# Mutating a minibinder against a bacterial GNAT family N-acetyltransferase

The target is a bacterial GNAT family N-acetyltransferase.

Target sequence: MARIRAITADEVRPLRQRILRPHQRESALVYAGDAAPDTLHAGAFEDGELVGIASIFLEPPEYNVTHPAAWRLRGMATLPEYRGKGLGRLLLTACLRHASAEGGRLAWCNARVSAIGFYRRLGFEQLGAVFELPAIGPHVLMERPLQGFSAADRVFMQG

Starting minibinder: NSGNSPEEREQRRYVVRYMSRVLDFKRSKGHDVSELERVIEELKNGRDIEEAAAEFMELVNAL

In silico complex, binder last:
Amino acid sequence: MARIRAITADEVRPLRQRILRPHQRESALVYAGDAAPDTLHAGAFEDGELVGIASIFLEPPEYNVTHPAAWRLRGMATLPEYRGKGLGRLLLTACLRHASAEGGRLAWCNARVSAIGFYRRLGFEQLGAVFELPAIGPHVLMERPLQGFSAADRVFMQG
Amino acid sequence: NSGNSPEEREQRRYVVRYMSRVLDFKRSKGHDVSELERVIEELKNGRDIEEAAAEFMELVNAL
Repeated sequence: MARIRAITADEVRPLRQRILRPHQRESALVYAGDAAPDTLHAGAFEDGELVGIASIFLEPPEYNVTHPAAWRLRGMATLPEYRGKGLGRLLLTACLRHASAEGGRLAWCNARVSAIGFYRRLGFEQLGAVFELPAIGPHVLMERPLQGFSAADRVFMQG
Repeated sequence: NSGNSPEEREQRRYVVRYMSRVLDFKRSKGHDVSELERVIEELKNGRDIEEAAAEFMELVNAL
């Protein structure tokens, strides 16, 4: 049975390297905000093994660098043999709950084009055109409101 | 200081909080962050949020 829990910045880095940045130096696996007290690193565990990761940070999107409560999702990755089992949804949900509890009003990410459908199912919408990230391919900005007040989220989730 | 609304005060707090993390990250990588520190302090002391953010991003991109 898969289990989601908070993990450390050091614990996410091996999977960041293996799955997301296999040809980059270890220093490129350290993100700004990794050590911040309000950052969440979420880990998915199967049979005691870390098999998936995601992180969420207080960080505004480039189009609105003064956004007061935007949270960036980064480093979403699941080991290939564990994909298709809903782990990504559980990881993302944990990150979104965390950002909302911190008073976040927007969640956003630079999503791989291949993952647009996944993010749309979880309430994200594309903003702007596809762009190329060097060495990692085509991406698109995806975002969703978090609404700092739970009443709106309950109505949306129930309907 | 032209912004004194609760929303602007909250925005200022979040922008300072984010800028401070970027500064800490750049310092940990060995960069000279003195100009970033100056902009953060100016923002704390009431500088226009949009002007401070634009300068901060220019300084970060130059590192």

All structures here are computed rather than measured, so read every effect on binding as a prediction.

## F25N and E50K

Engineered into the starting binder, the F25N and E50K mutations are predicted to loosen binding. In the binder, F25 on helix 1 rests against target V30, Y31 and A32, while E50 on helix 3 hydrogen-bonds to target T66. The mutant has no reliable pose, but losing an aromatic surface or a hydrogen-bond acceptor could explain the decline.

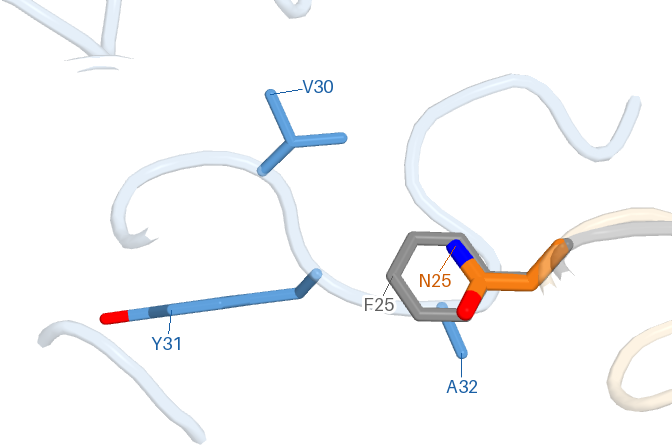
F25N overlaid on the earlier pose near target V30, Y31 and A32, with the old side chain gray, the new one orange and target residues blue. Each close-up shows one of several predicted models, with close polar atoms joined by dashes; some don't hold up in repeat predictions, and the text doesn't count them.

## R17T and Y18G

Relative to the running best, still the starting design, R17T and Y18G make the predicted interaction much weaker. On binder helix 1, R17 forms salt bridges with target D38 and E102, and Y18 lies against target E59 and P60. Threonine has no charge and glycine no side chain, which may be why no convincing complex emerges.

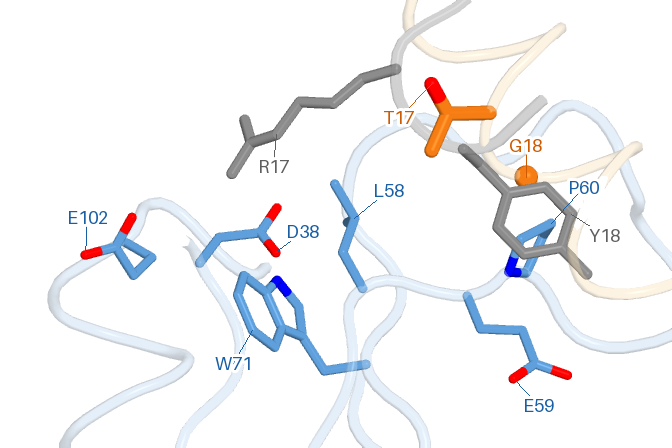
Y18G and R17T near target D38, E59, P60 and E102.

## Y18R, R21Q and E50L

Y18R, R21Q and E50L may render the binder far less potent, according to the model. Binder R21, on helix 1, touches target A36 and forms a salt bridge with target D38, which neutral glutamine cannot do. The mutant also gives up the Y18 ring and the E50 carboxylate, and its placement is uncertain.

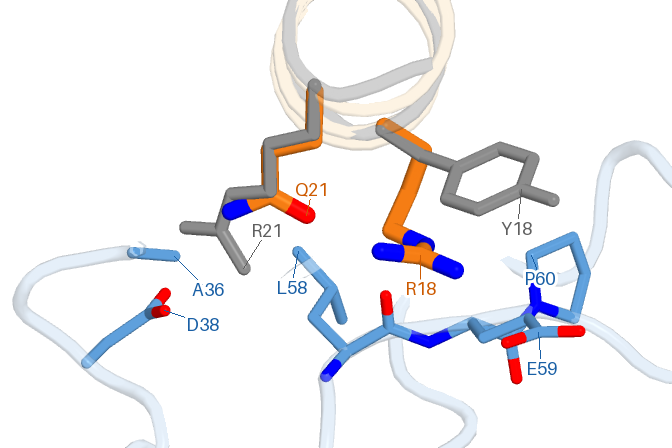
Y18R and R21Q overlaid on the earlier pose near target A36, D38, E59 and P60.

## Y14E and A53L

Engineered into the running best, Y14E and A53L greatly loosen computed binding, leaving no dependable pose. Binder Y14, on helix 1, covers target L58, P68 and A69 and hydrogen-bonds to the backbone of target E102. Glutamate probably suits that nonpolar patch poorly. Binder A53 only grazes target V65 and T66, though a leucine might crowd them.

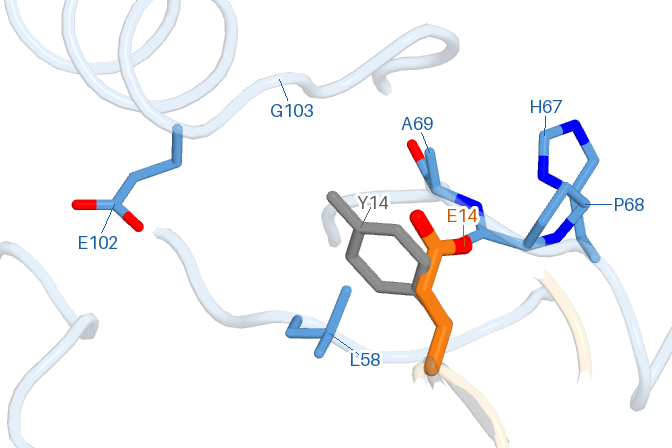
Y14E overlaid on the earlier pose near target L58, P68, A69 and E102.

## R21W and F25H

Relative to the running best, R21W and F25H make the modelled interaction much weaker. Tryptophan cannot keep the salt bridge to target D38, and histidine offers target V30, Y31 and A32 a smaller, more polar ring. Without a trustworthy pose, both explanations remain conjecture.

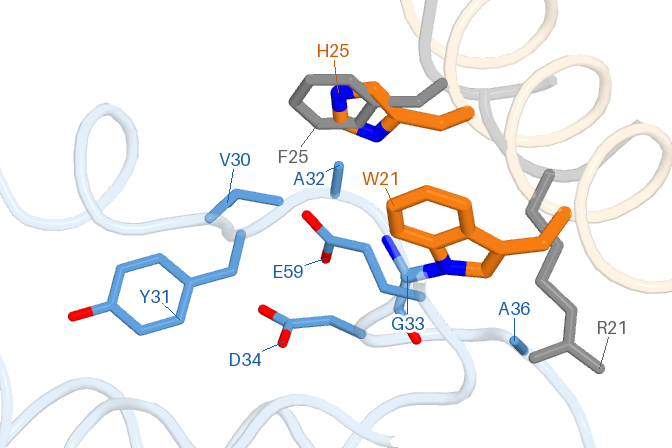
R21W and F25H near target V30, Y31, A32 and A36.

## Y18H and R21L

Y18H and R21L are expected to render the binder far less potent, and the docking is unresolved. Histidine may cover target E59 and P60 less well than tyrosine, while leucine offers the carboxylate of target D38 no polar partner.

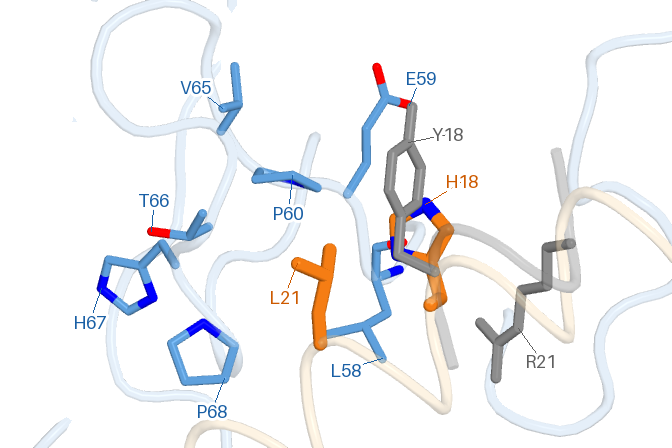
Y18H and R21L with target L58, E59 and P60.

## Y14W and R21F

Introduced into the running best, Y14W and R21F sharply loosen predicted binding. Tryptophan keeps a ring for target L58, P68 and A69 but lacks tyrosine's hydroxyl, and phenylalanine removes the charge facing target D38. The model cannot place this mutant reliably, and either mutation could be responsible.

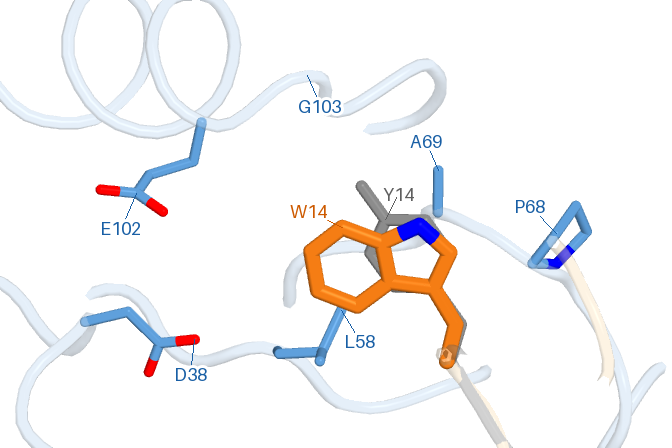
Y14W overlaid on the earlier pose near target L58, P68, A69 and E102.

## Q11M, R21Y and F25L

Relative to the running best, Q11M, R21Y and F25L make the computed interaction much weaker, with no settled pose. Binder Q11, on helix 1, hydrogen-bonds to both the backbone and side chain of target T66, a role methionine is unlikely to fill. The R21 charge and F25 ring disappear too.

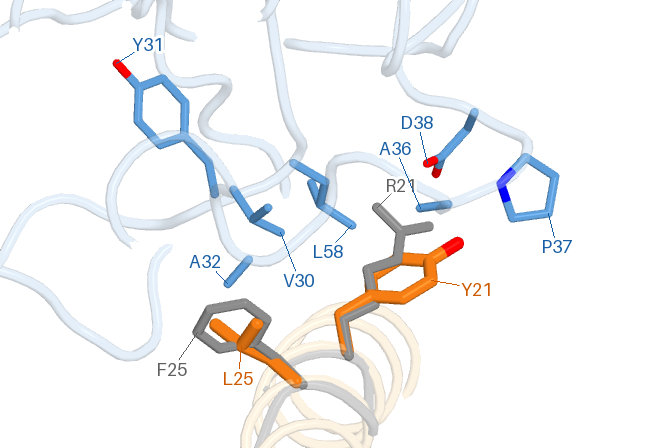
R21Y and F25L overlaid on the earlier pose near target Y31, A32, A36 and D38.

## Q11F and Y18A

Q11F and Y18A may render the binder far less potent, by the model's estimate. The new contacts are uncertain, but phenylalanine cannot reproduce the hydrogen bonds to target T66, and alanine is probably too short to cover target E59 and P60.

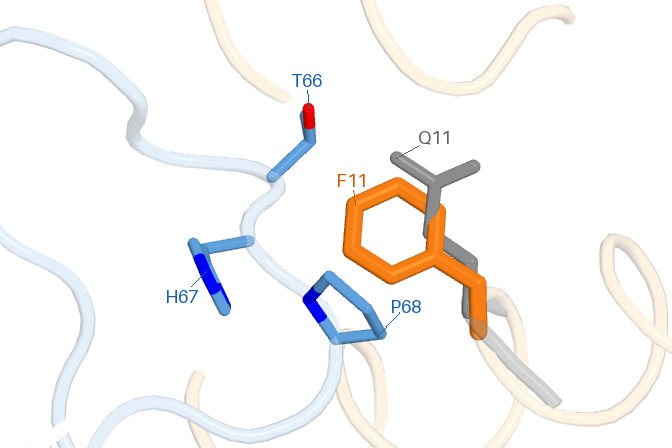
Q11F overlaid on the earlier pose near target T66, H67 and P68.

## I49V and E50D

Engineered into the running best, I49V and E50D roughly preserve predicted binding. Both shorten a side chain on binder helix 3. V49 still contacts target T66, but D50 only brushes it and loses the hydrogen bond; binder Q11 also stops packing against that threonine. The E50 hydrogen bond therefore seems dispensable here. With no gain, the starting design stays.

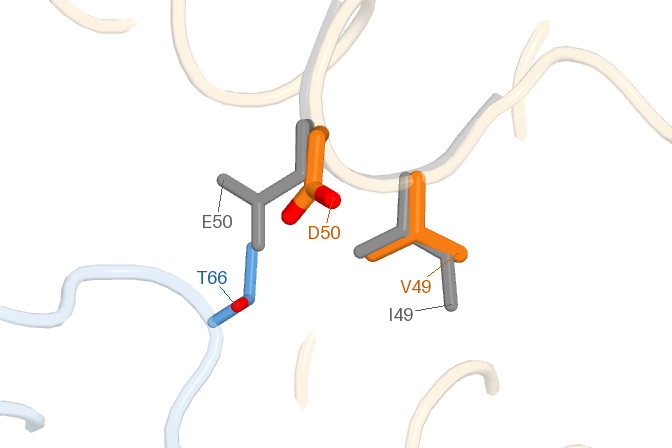
I49V and E50D beside target T66.

## E10V and R21H

Relative to the running best, E10V and R21H make the predicted interaction much stronger, and both are carried forward. Binder H21 trades the salt bridge with target D38 for a hydrogen bond and nestles against target A36, D38 and L58. Binder V10 only skims target P68, where E10 had no lasting contact.

Elsewhere, binder R17 gains packing against target D38, binder Y18 against target L58, and binder M57 against target V65, while binder F25 leaves target Y31. A compact ring that also hydrogen-bonds may seat the helix better than the earlier replacements at position 21, although histidine's effect cannot be separated from valine's.

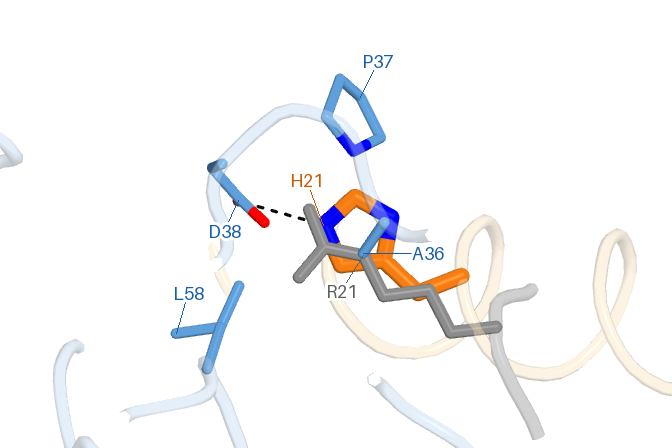
R21H near target A36, P37, D38 and L58.

## R17M, Y18I and I49Q

R17M, Y18I and I49Q are predicted to render the binder far less potent than the new running best, with no credible pose. Methionine cannot form salt bridges with target D38 and E102, and isoleucine lacks the flat face that Y18 lays on target L58, E59 and P60. Glutamine also makes a nonpolar contact with target T66 polar.

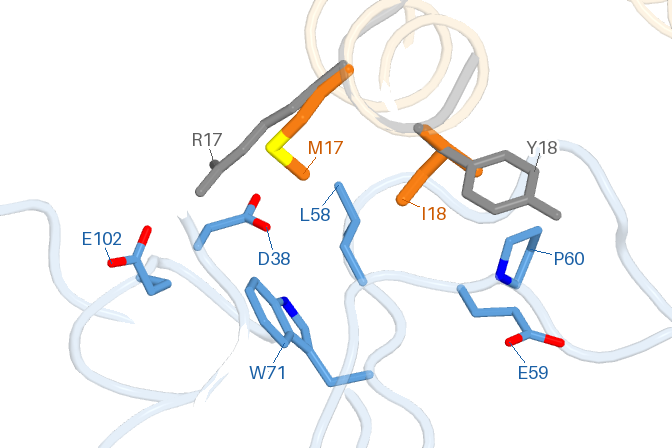
Y18I and R17M overlaid on the earlier pose near target D38, L58, P60 and E102.

## Y18V and F25Y

Engineered into the running best, Y18V and F25Y greatly loosen modelled binding. Valine is small and less suited to a helix, so it may leave target L58, E59 and P60 uncovered. Binder F25, now touching only target A32, gains just a hydroxyl, but the unreliable pose leaves its role open.

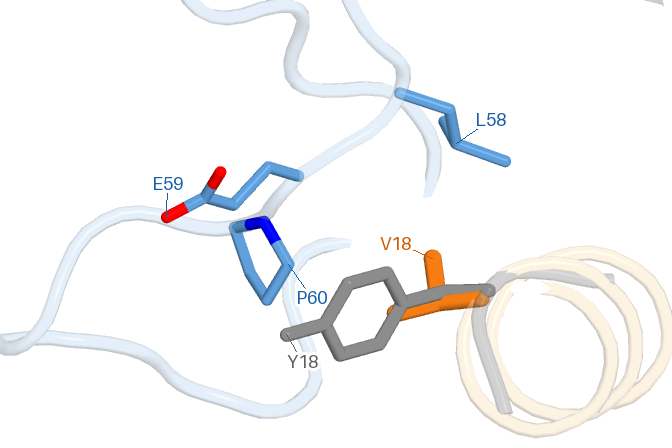
Y18V overlaid on the earlier pose near target L58, E59 and P60.

## Q11Y, R17V and H21L

Relative to the running best, Q11Y, R17V and H21L make the expected interaction much weaker. Together they remove the glutamine that hydrogen-bonds to target T66 and both polar partners of target D38. That combined loss plausibly explains why the binder finds no definite position.

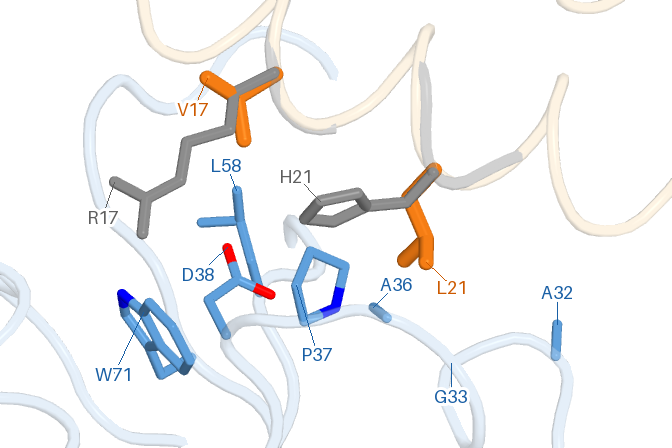
H21L and R17V overlaid on the earlier pose near target A36, D38 and L58.

## Y14W, V16T and E58A

Y14W, V16T and E58A may render the binder far more potent, the model predicts, and all three join the running best. Binder W14 gives up tyrosine's hydrogen bonds to the backbone of target E102 and G103. It keeps the packing on target L58, P68 and A69 and extends it to target W71 and G103. Binder positions 16 and 58 make no persistent target contact before or after.

The broader ring is the likeliest source of the gain, though indirect effects of the other two mutations remain possible. Recall that Y14W fared badly alongside R21F: a mutation's apparent value depends on what accompanies it.

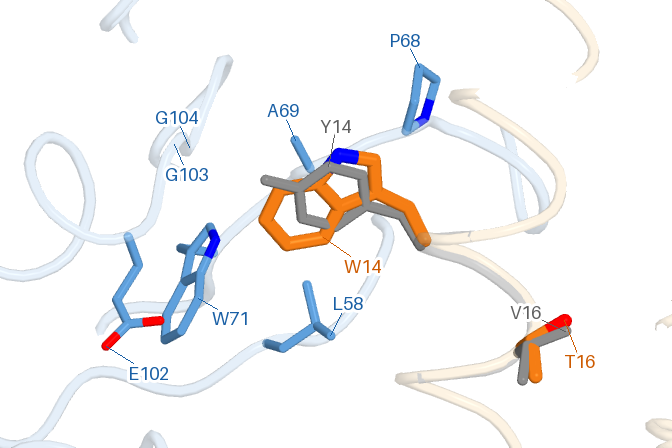
Y14W and V16T with target L58, P68, A69, W71 and G103.

## V15L, Y18N and E50I

Added to the running best, V15L, Y18N and E50I sharply loosen computed binding and leave the pose in doubt. Binder V15 and E50 both touch target T66; leucine may crowd it, and isoleucine cannot hydrogen-bond to it. Asparagine removes the ring lying over target L58, E59 and P60.

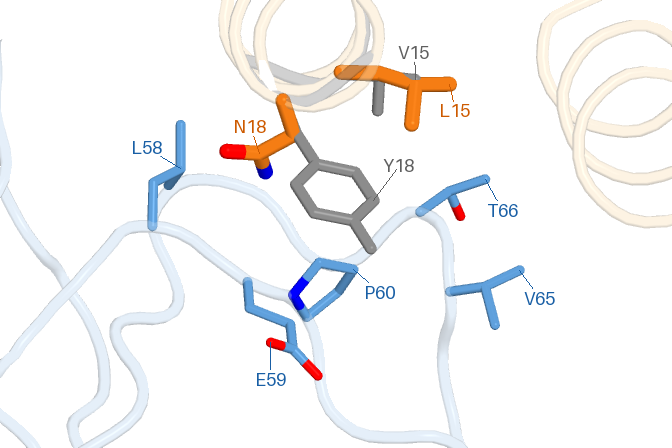
Y18N and V15L overlaid on the earlier pose near target L58, E59, P60 and T66.

## Y18M and M57L

Relative to the running best, Y18M and M57L make the predicted interaction much weaker, with no secure placement. Both new residues are hydrophobic, so shape may matter: methionine lacks tyrosine's rigid face, and leucine on binder helix 3 may not reach target V65 as M57 does.

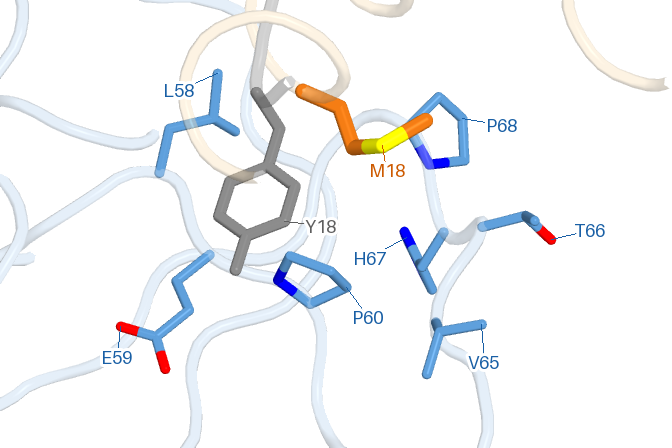
Y18M with target L58, E59 and P60.

## W14M, V15H and R17A

W14M, V15H and R17A are expected to render the binder far less potent. No clear pose results, but methionine probably covers less of target L58, P68 and W71. Histidine adds bulk beside target T66, and alanine cannot pair with target D38 or E102.

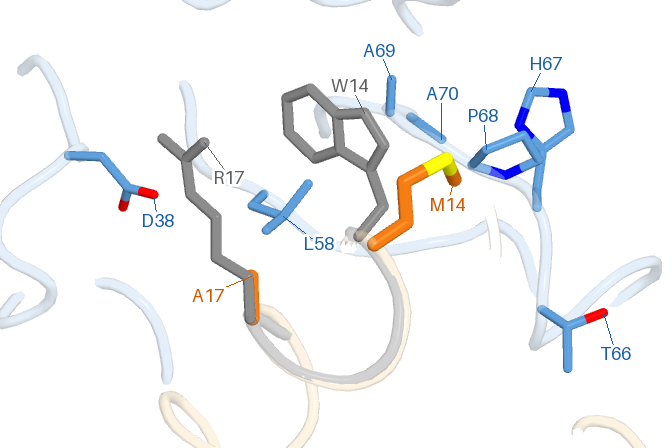
W14M and R17A overlaid on the earlier pose near target D38, L58, P68 and A69.

## W14M, V15Y and F25Q

Engineered into the running best, W14M, V15Y and F25Q greatly loosen predicted binding. The pose is again indeterminate, this time with binder R17 intact, so those salt bridges appear insufficient by themselves. Possible causes are the loss of two aromatic contacts and a bulky tyrosine facing target T66.

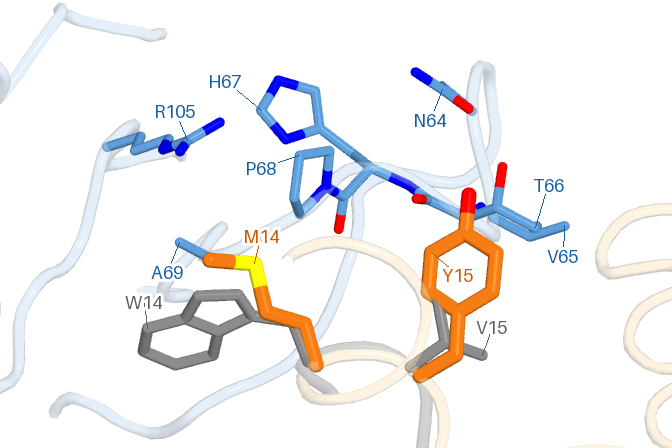
W14M and V15Y overlaid on the earlier pose near target T66, P68 and A69.

## What this target wants from a binder

The best design carries E10V, Y14W, V16T, R21H and E58A. It has a confidently modelled interface and is predicted to bind far better than the start.

Final sequence: NSGNSPEERVQRRWVTRYMSHVLDFKRSKGHDVSELERVIEELKNGRDIEEAAAEFMALVNAL

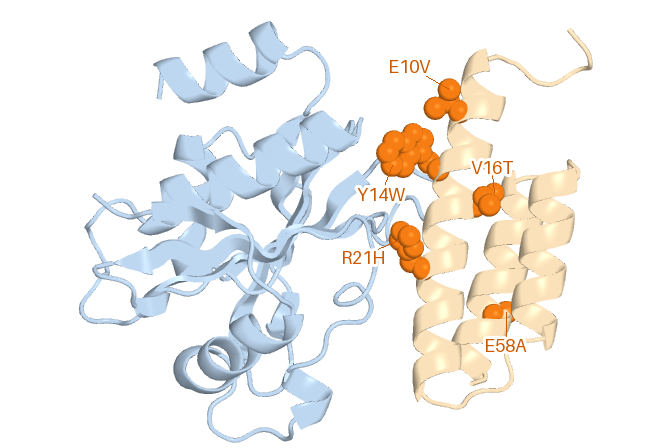
The final complex, with the target pale blue, the binder pale orange and side chains that differ from the start as orange spheres.

The predictions favor an interface carried mainly by binder helix 1. They favor a broad aromatic at position 14, with tryptophan spanning target L58, P68, A69, W71 and G103, and tyrosine at 18 over target L58, E59 and P60. The acidic target residues suit arginine at 17, bridging D38 and E102, and histidine at 21, combining packing with a hydrogen bond to D38.

Around target T66, the favored binder residues are a hydrogen-bonding Q11 and a small V15, supported by I49 and E50, which tolerate slight shortening. Binder F25 and M57 add nonpolar contacts with target A32 and V65.

The predictions argue against replacing binder Y18 or F25, removing the R17 charge or the Q11 amide, enlarging V15, or putting a bulky hydrophobic residue at 21. Every mutant with such a change fares worse, but each carries several mutations, so these preferences remain inferences.